Side-chain replacements in an antibody Fv against a Vibrio DUF2249 protein

The target was a DUF2249 domain-containing protein from Vibrio.

Target sequence: MVNVTYLDVSELEPPQPMREICNTLATMSKGTVLHVFHRREPVPLYDMLREKYAFQHQQLQESCHHIYIWHLGDVKCEHYVRTALHANDRT

Starting Fv: VH: QVQLVQSGAEVKKPGSSVKVSCKASGGSFSDSLIGWVRQAPGQGLEWMGVILPILGLTDYPQRFQGRVTITADESTATAYMELRSLRSDDTAVYYCARVSFRASDIGAMDYWGQGTLVTVSS VL: DIQMTQSPSSLSASVGDRVTITCRASDMVEDYLNWYQHKPGEAPKLLIYSASSLQTGVPSRFSGSGSGTDFTLTINNLQPEDFATYYCQQLRNSPYSFGGGTKVEIK

Folding the sequences together gives this model.
Amino acid sequence: MVNVTYLDVSELEPPQPMREICNTLATMSKGTVLHVFHRREPVPLYDMLREKYAFQHQQLQESCHHIYIWHLGDVKCEHYVRTALHANDRT
Amino acid sequence: QVQLVQSGAEVKKPGSSVKVSCKASGGSFSDSLIGWVRQAPGQGLEWMGVILPILGLTDYPQRFQGRVTITADESTATAYMELRSLRSDDTAVYYCARVSFRASDIGAMDYWGQGTLVTVSS
Amino acid sequence: DIQMTQSPSSLSASVGDRVTITCRASDMVEDYLNWYQHKPGEAPKLLIYSASSLQTGVPSRFSGSGSGTDFTLTINNLQPEDFATYYCQQLRNSPYSFGGGTKVEIK
Repeated sequence: MVNVTYLDVSELEPPQPMREICNTLATMSKGTVLHVFHRREPVPLYDMLREKYAFQHQQLQESCHHIYIWHLGDVKCEHYVRTALHANDRT
Repeated sequence: QVQLVQSGAEVKKPGSSVKVSCKASGGSFSDSLIGWVRQAPGQGLEWMGVILPILGLTDYPQRFQGRVTITADESTATAYMELRSLRSDDTAVYYCARVSFRASDIGAMDYWGQGTLVTVSS
Repeated sequence: DIQMTQSPSSLSASVGDRVTITCRASDMVEDYLNWYQHKPGEAPKLLIYSASSLQTGVPSRFSGSGSGTDFTLTINNLQPEDFATYYCQQLRNSPYSFGGGTKVEIK
């Protein structure tokens, strides 16, 4: 079973989106996927995260970005995210 | 208001190392990336790397071949850039800057330190 | 690595002129593109972020345009304080590279 933490930062003003994401990651255990709703892709964050985290991004429309973040090497979380992204592509 | 104050100018010999400090005040340190940029005489700006203090994560250009280390101390709101195995072409002004998501969540270097001149000569 | 090519490398202009500086990326950077002004003896200053958004406190005579790989900084009604070197920077992919700079000089 994969736990999913939902974090909607789409209406927060910078730097609150970055702060909320990083604070959540700092205490996130293995087996959890952080599912972020954001109005913008936080591109600089990705290069920083790849040492410890895996991530995927999906833009659903102009100001609707979904970012999934989980611990690097967590196969169950990776499978969950891959399945979620595949389902969105079919709709 | 955000201020970044860097350590003073240094004169170094080839083969030695230098550690430049960058103290932030008047704003949040932990919710910003701290980036480092240098400018050699007569040259443009060159990206050197970045740290995310809250998670302690770093990213560096491969061209420095492990010569650079960027660290942060959240308790003093200070970032450090250490460049090892100095060469004469490392003579430059070194800047720290806040890379803030404030403007657009893309990142922008919106507040800069005053610069630190490092001179490498035999 | 993404290379940022600025042109021209320098230009001469008079107060009141319109000047245009271009920046081309070697790969897609979308709108992850910033513009900075750099004067001797000072730290660089952010002018434009997200390709076209004006940073707070920057005069409206500065504007940015473009997306993808081709970007333009325009300075209308050039003022004496605008003589400086201008840099673009992409933040799409590390290393977050700068263009080579464009020096704007008094004619």

All structures and binding outcomes described here were predicted by computation, and none was measured.

The first mutant carried heavy-chain Arg102→Lys in CDR-H3 (numbering is sequential along each chain). The arginine had only grazed target Pro14. Predicted affinity was essentially unchanged. Lysine grazed the same proline, suggesting that either cation served at this peripheral site. A new contact between light-chain Arg92 and target Val43 brought no evident benefit, and the starting Fv remained the current lead.

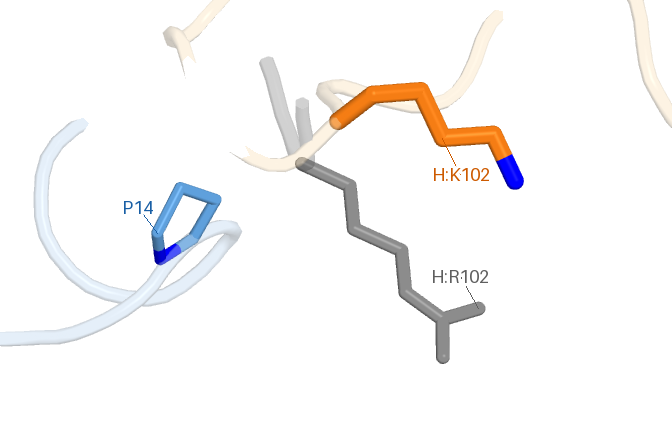
Heavy-chain Arg102→Lys beside target Pro14, with the old side chain gray, the new one orange and the target blue. In every panel, a dashed line is a polar contact in that particular model; the discussion ignores those that don't recur across predictions.

Light-chain Tyr96→Glu altered a CDR-L3 residue in glancing contact with target Pro44. The mutant ranked far lower. It could not be placed reliably on the target, so the cause was uncertain, but trading an aromatic ring for a carboxylate near target Asp47 may have introduced repulsion.

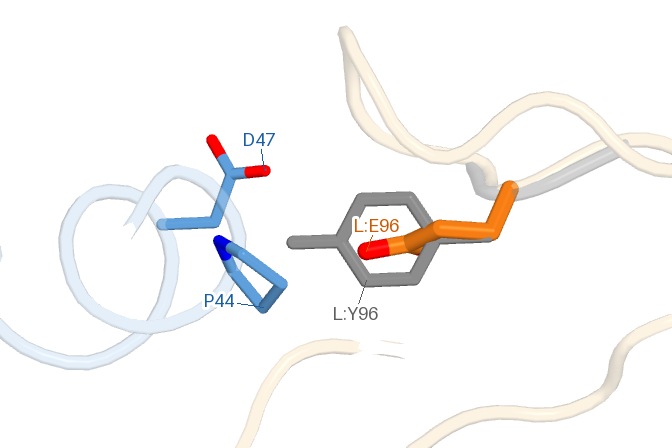
Light-chain Tyr96→Glu laid onto the earlier design's pose, with target Pro44 and Asp47.

In CDR-H2, heavy-chain Leu52→Val shortened a side chain that brushed target Cys22 and Met48. Predicted affinity fell steeply, and no dependable binding arrangement emerged. Such light contacts hardly explained the loss, although the leucine may have helped shape its loop.

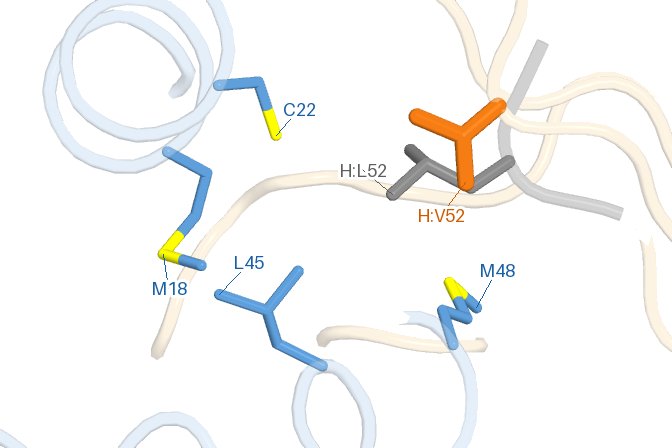
Heavy-chain Leu52→Val among target Met18, Cys22, Leu45 and Met48.

Heavy-chain Arg102→Lys then returned alongside heavy-chain Ser104→Asp. The old residues had made only marginal contact with target Pro14 and Arg40, respectively. The pair was favored by the calculation and became the current lead. Asp104 formed a salt bridge with target Arg39 and rested against target Pro14 and His38, while Lys102 behaved as before. Because the lysine alone had been neutral, the gain probably came from the aspartate, whose charge complemented this basic stretch of the target.

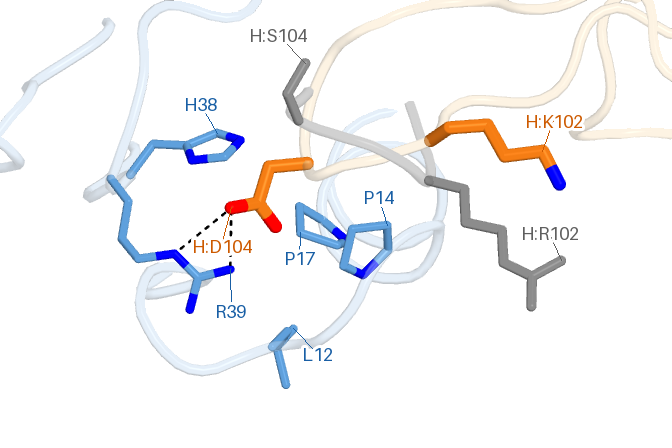
Heavy-chain Ser104→Asp and Arg102→Lys with target Pro14, His38 and Arg39.

The next mutant combined heavy-chain Leu55→Ile and Leu57→Arg in CDR-H2. Leu55 had lain against target Leu25 and Ala26, with a backbone hydrogen bond to target Lys52, and Leu57 had covered target Met48, Leu49 and Lys52. The combination was strongly disfavored and gave no trustworthy complex. Arginine plausibly suited neither the nonpolar surface nor the nearby lysine, but its effect could not be separated from that of the isoleucine.

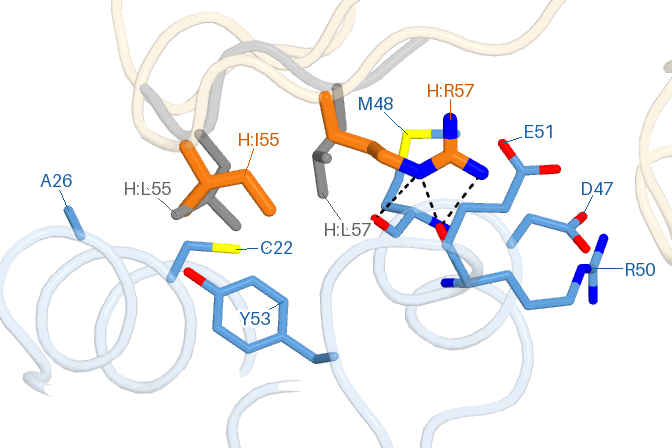
Heavy-chain Leu57→Arg and Leu55→Ile near target Cys22, Ala26, Met48 and Tyr53.

Light-chain Glu30→Ser removed a CDR-L1 charge that had lain near target Glu41 in the starting complex but had no persistent partner in the current lead. The mutant ranked about level and was not kept. Serine found no partner either, consistent with a position that contributed little. A new hydrogen bond between heavy-chain Asp105 and target His38 made no apparent difference.

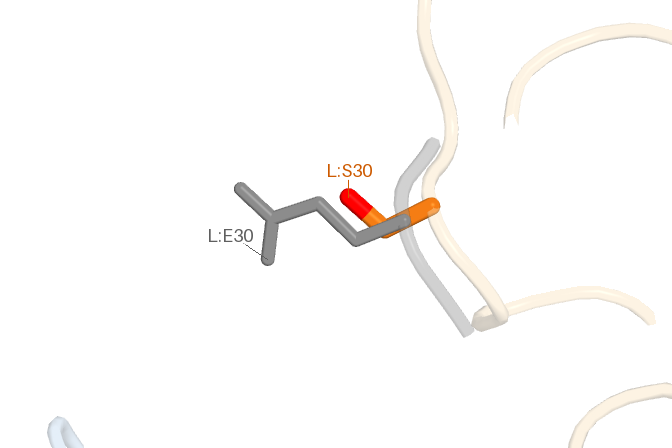
Light-chain Glu30→Ser, with no target residue close enough to be drawn.

Two positions along, light-chain Tyr32→Arg replaced a ring that leaned on target Pro44. Predicted affinity rose sharply, and this mutant became the current lead, retaining heavy-chain Lys102 and Asp104. The arginine kept the proline contact, extended over target Val43 and hydrogen-bonded to the backbone of target Glu41. Its long aliphatic stem and hydrogen-donating tip apparently gained more than was lost by approaching the positive charge of target Arg40. Elsewhere, heavy-chain Arg98 no longer sat close to target Arg19, which may have relieved some repulsion.

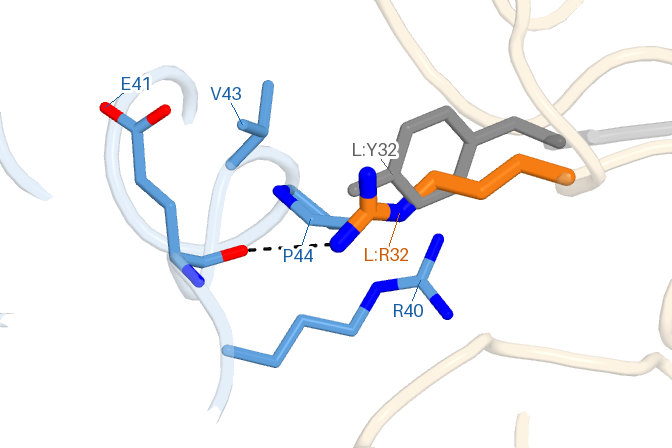
Light-chain Tyr32→Arg with target Arg40, Glu41, Val43 and Pro44.

Heavy-chain Asp104→Phe was paired with light-chain Asp31→Tyr in CDR-L1. The heavy-chain aspartate had formed a salt bridge with target Arg39 and touched target Arg40, which was itself paired with the light-chain aspartate. The mutant ranked far below the current lead. Phe104 met target Arg40 through packing and a backbone hydrogen bond, while Tyr31 made no lasting contact, and light-chain Arg32 lost its hold on target Glu41 and Pro44. Removing both salt bridges was a likely cause, though neither replacement was tested alone.

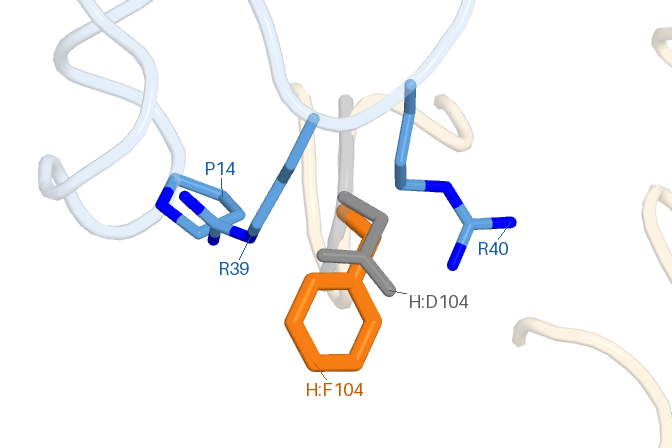
Heavy-chain Asp104→Phe beside target Pro14, Arg39 and Arg40.

Heavy-chain Phe101→Leu exchanged a CDR-H3 ring that sat against target Pro15 and Met18. A large fall in predicted affinity followed. Leucine reached only the methionine, and although heavy-chain Lys102 took up contact with the proline, it seemed a poor substitute for a broad, rigid aromatic face.

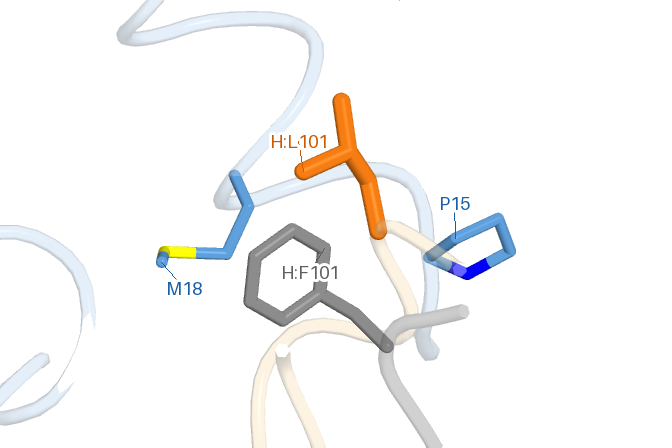
Heavy-chain Phe101→Leu with target Pro15 and Met18.

Another mutant joined heavy-chain Val50→Tyr in CDR-H2 with heavy-chain Asp104→Trp. The valine had touched target Met48, and the aspartate had engaged target Arg39 and Arg40. This pair was disfavored by the calculation. Tyrosine kept the methionine contact, and tryptophan spread across target Pro14, Pro17, His38, Arg39 and Arg40, with a backbone hydrogen bond to the histidine. Other hydrogen bonds appeared elsewhere, but the salt bridge was gone, as was a bond from light-chain Tyr96 to the backbone of target Pro44. Wider contact may have failed to repay the lost charge pairing, or the bulkier residue at position 50 may have been responsible.

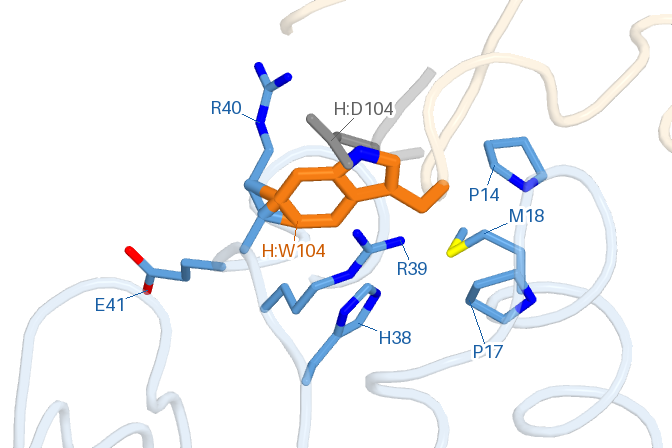
Heavy-chain Asp104→Trp among target Pro14, Pro17, His38, Arg39 and Arg40.

Heavy-chain Ile106→Asp in CDR-H3 and light-chain Asp31→Glu changed two neighbors of target Arg40, the first a packing partner and the second an ionic one. The mutant ranked much lower. Asp106 formed its own salt bridge with that arginine, but Glu31 held no steady contact. Heavy-chain Asp104 gained a backbone hydrogen bond to target Arg40 while losing its bridge to target Arg39. Heavy-chain Leu55 also left target Cys22, and light-chain Tyr96 lost its hydrogen bond. The new ion pair thus appeared to come at the expense of an established network.

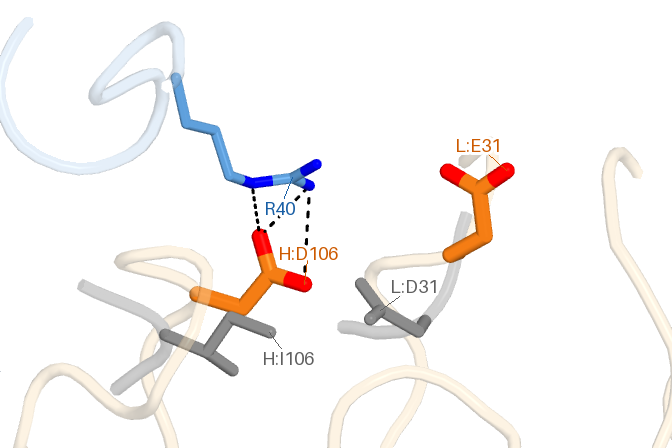
Heavy-chain Ile106→Asp and light-chain Asp31→Glu around target Arg40.

Heavy-chain Ile54→Asn and Asp105→Asn were introduced together. The CDR-H2 isoleucine had rested on target Asn23 and Ala26, and the CDR-H3 aspartate on target Met18. Predicted affinity fell markedly, and the Fv had no well-defined position on the target. Either the lost nonpolar surface or the lost charge could have been the cause.

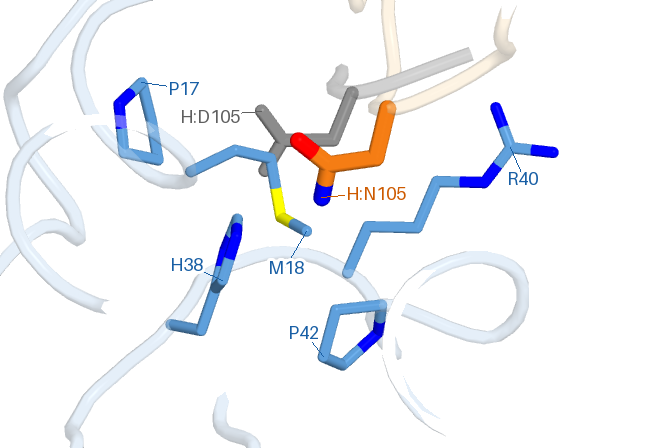
Heavy-chain Asp105→Asn near target Met18, His38 and Arg40.

Heavy-chain Thr58→Leu in CDR-H2 was combined with light-chain Ser94→Trp in CDR-L3. The threonine had just reached target Met48, while the serine had touched target Asp47 and made a backbone hydrogen bond to it. The calculation strongly disfavored this mutant. Leu58 had no stable contact, whereas Trp94 preserved the serine's interactions and added target Met48. Heavy-chain Phe101 traded target Pro15 for target Pro44, against which light-chain Arg32 no longer lay, hinting that added bulk had disturbed the fit of neighboring loops.

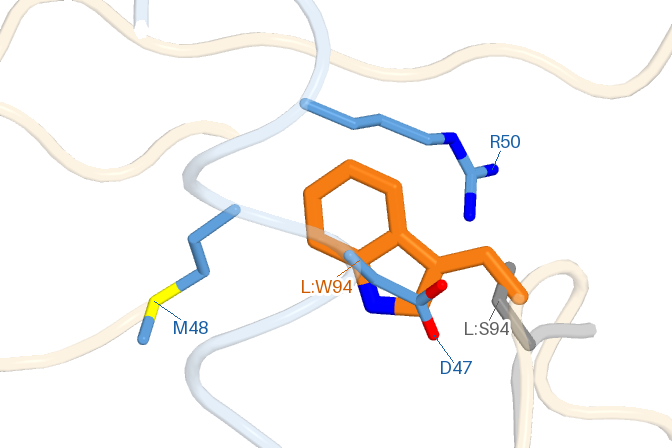
Light-chain Ser94→Trp with target Asp47, Met48 and Arg50.

Heavy-chain Phe101→Tyr added a hydroxyl to the ring lying against target Pro15 and Met18. The mutant ranked lower. Tyrosine kept both contacts and reached target Arg19, and CDR-H2 gained interactions with target Cys22 and Lys52, so the contacts did not explain the decline. Partial burial of the polar hydroxyl was one possible cost.

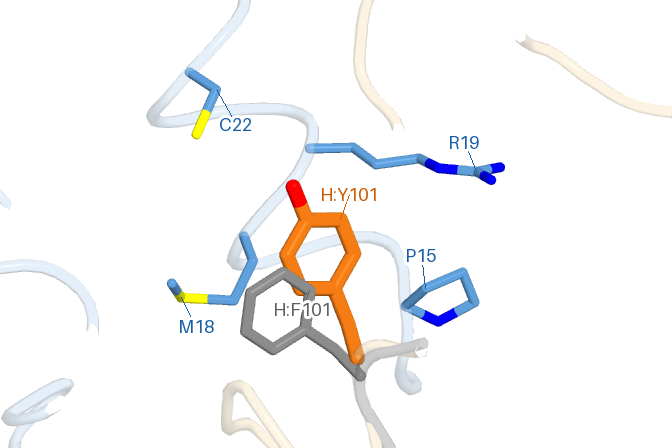
Heavy-chain Phe101→Tyr with target Pro15, Met18, Arg19 and Cys22.

Heavy-chain Leu55→Ile and Asp105→Asn were then tried as a pair. In the current lead, the leucine contacted target Cys22, Leu25 and Ala26, and the aspartate contacted target Met18. Predicted affinity fell a long way, and no reliable complex was obtained. Branching nearer the backbone may have spoiled the fit against the target helix, or neutralizing the aspartate may have unsettled CDR-H3. Each replacement had appeared in an earlier poor mutant, but neither had been isolated.

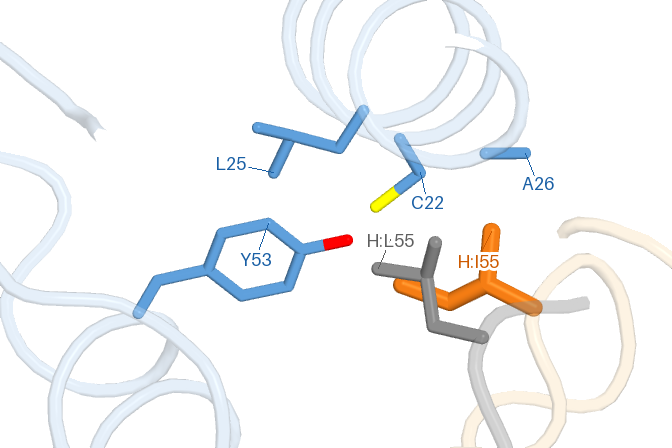
Heavy-chain Leu55→Ile with target Cys22, Leu25, Ala26 and Tyr53.

The best design overall carried heavy-chain Arg102→Lys and Ser104→Asp together with light-chain Tyr32→Arg. It ranked far higher than the starting Fv, and its interface was predicted with confidence.

Final Fv: VH: QVQLVQSGAEVKKPGSSVKVSCKASGGSFSDSLIGWVRQAPGQGLEWMGVILPILGLTDYPQRFQGRVTITADESTATAYMELRSLRSDDTAVYYCARVSFKADDIGAMDYWGQGTLVTVSS VL: DIQMTQSPSSLSASVGDRVTITCRASDMVEDRLNWYQHKPGEAPKLLIYSASSLQTGVPSRFSGSGSGTDFTLTINNLQPEDFATYYCQQLRNSPYSFGGGTKVEIK

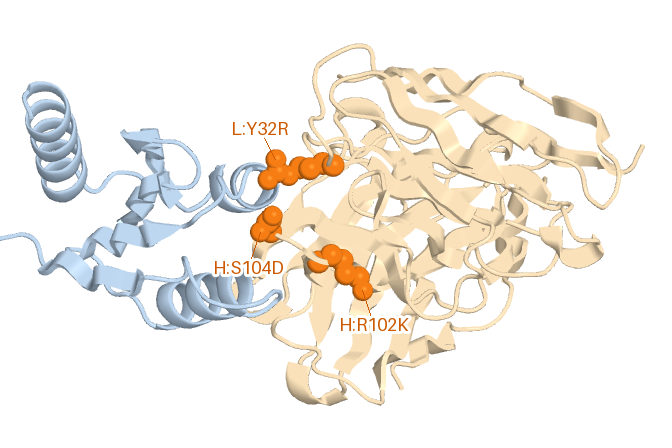
The whole final complex, with the target pale blue, the Fv pale orange and the side chains that differ from the start as orange spheres.

The predictions favored a binder that met the target's helices with nonpolar side chains. Heavy-chain Leu33, Val50 and Leu57 gathered around target Met48, heavy-chain Ile54 and Leu55 covered the surface near target Ala26, and heavy-chain Asp31 added a salt bridge to target Arg19. Leucine was preferred to valine at heavy-chain position 52, and phenylalanine to both leucine and tyrosine at heavy-chain position 101.

At the target's Arg39 and Arg40 loop, the predictions favored aspartates at heavy-chain position 104 and light-chain position 31. They also favored arginine at light-chain position 32 and tyrosine at light-chain position 96, both hydrogen-bonded to the target backbone. Heavy-chain position 102 and light-chain position 30 tolerated the replacements tried. The changes to avoid, judged largely from paired replacements, were putting polar residues on the nonpolar face of CDR-H2, giving up the interface aspartates, and adding bulk or new ion pairs that displaced existing contacts.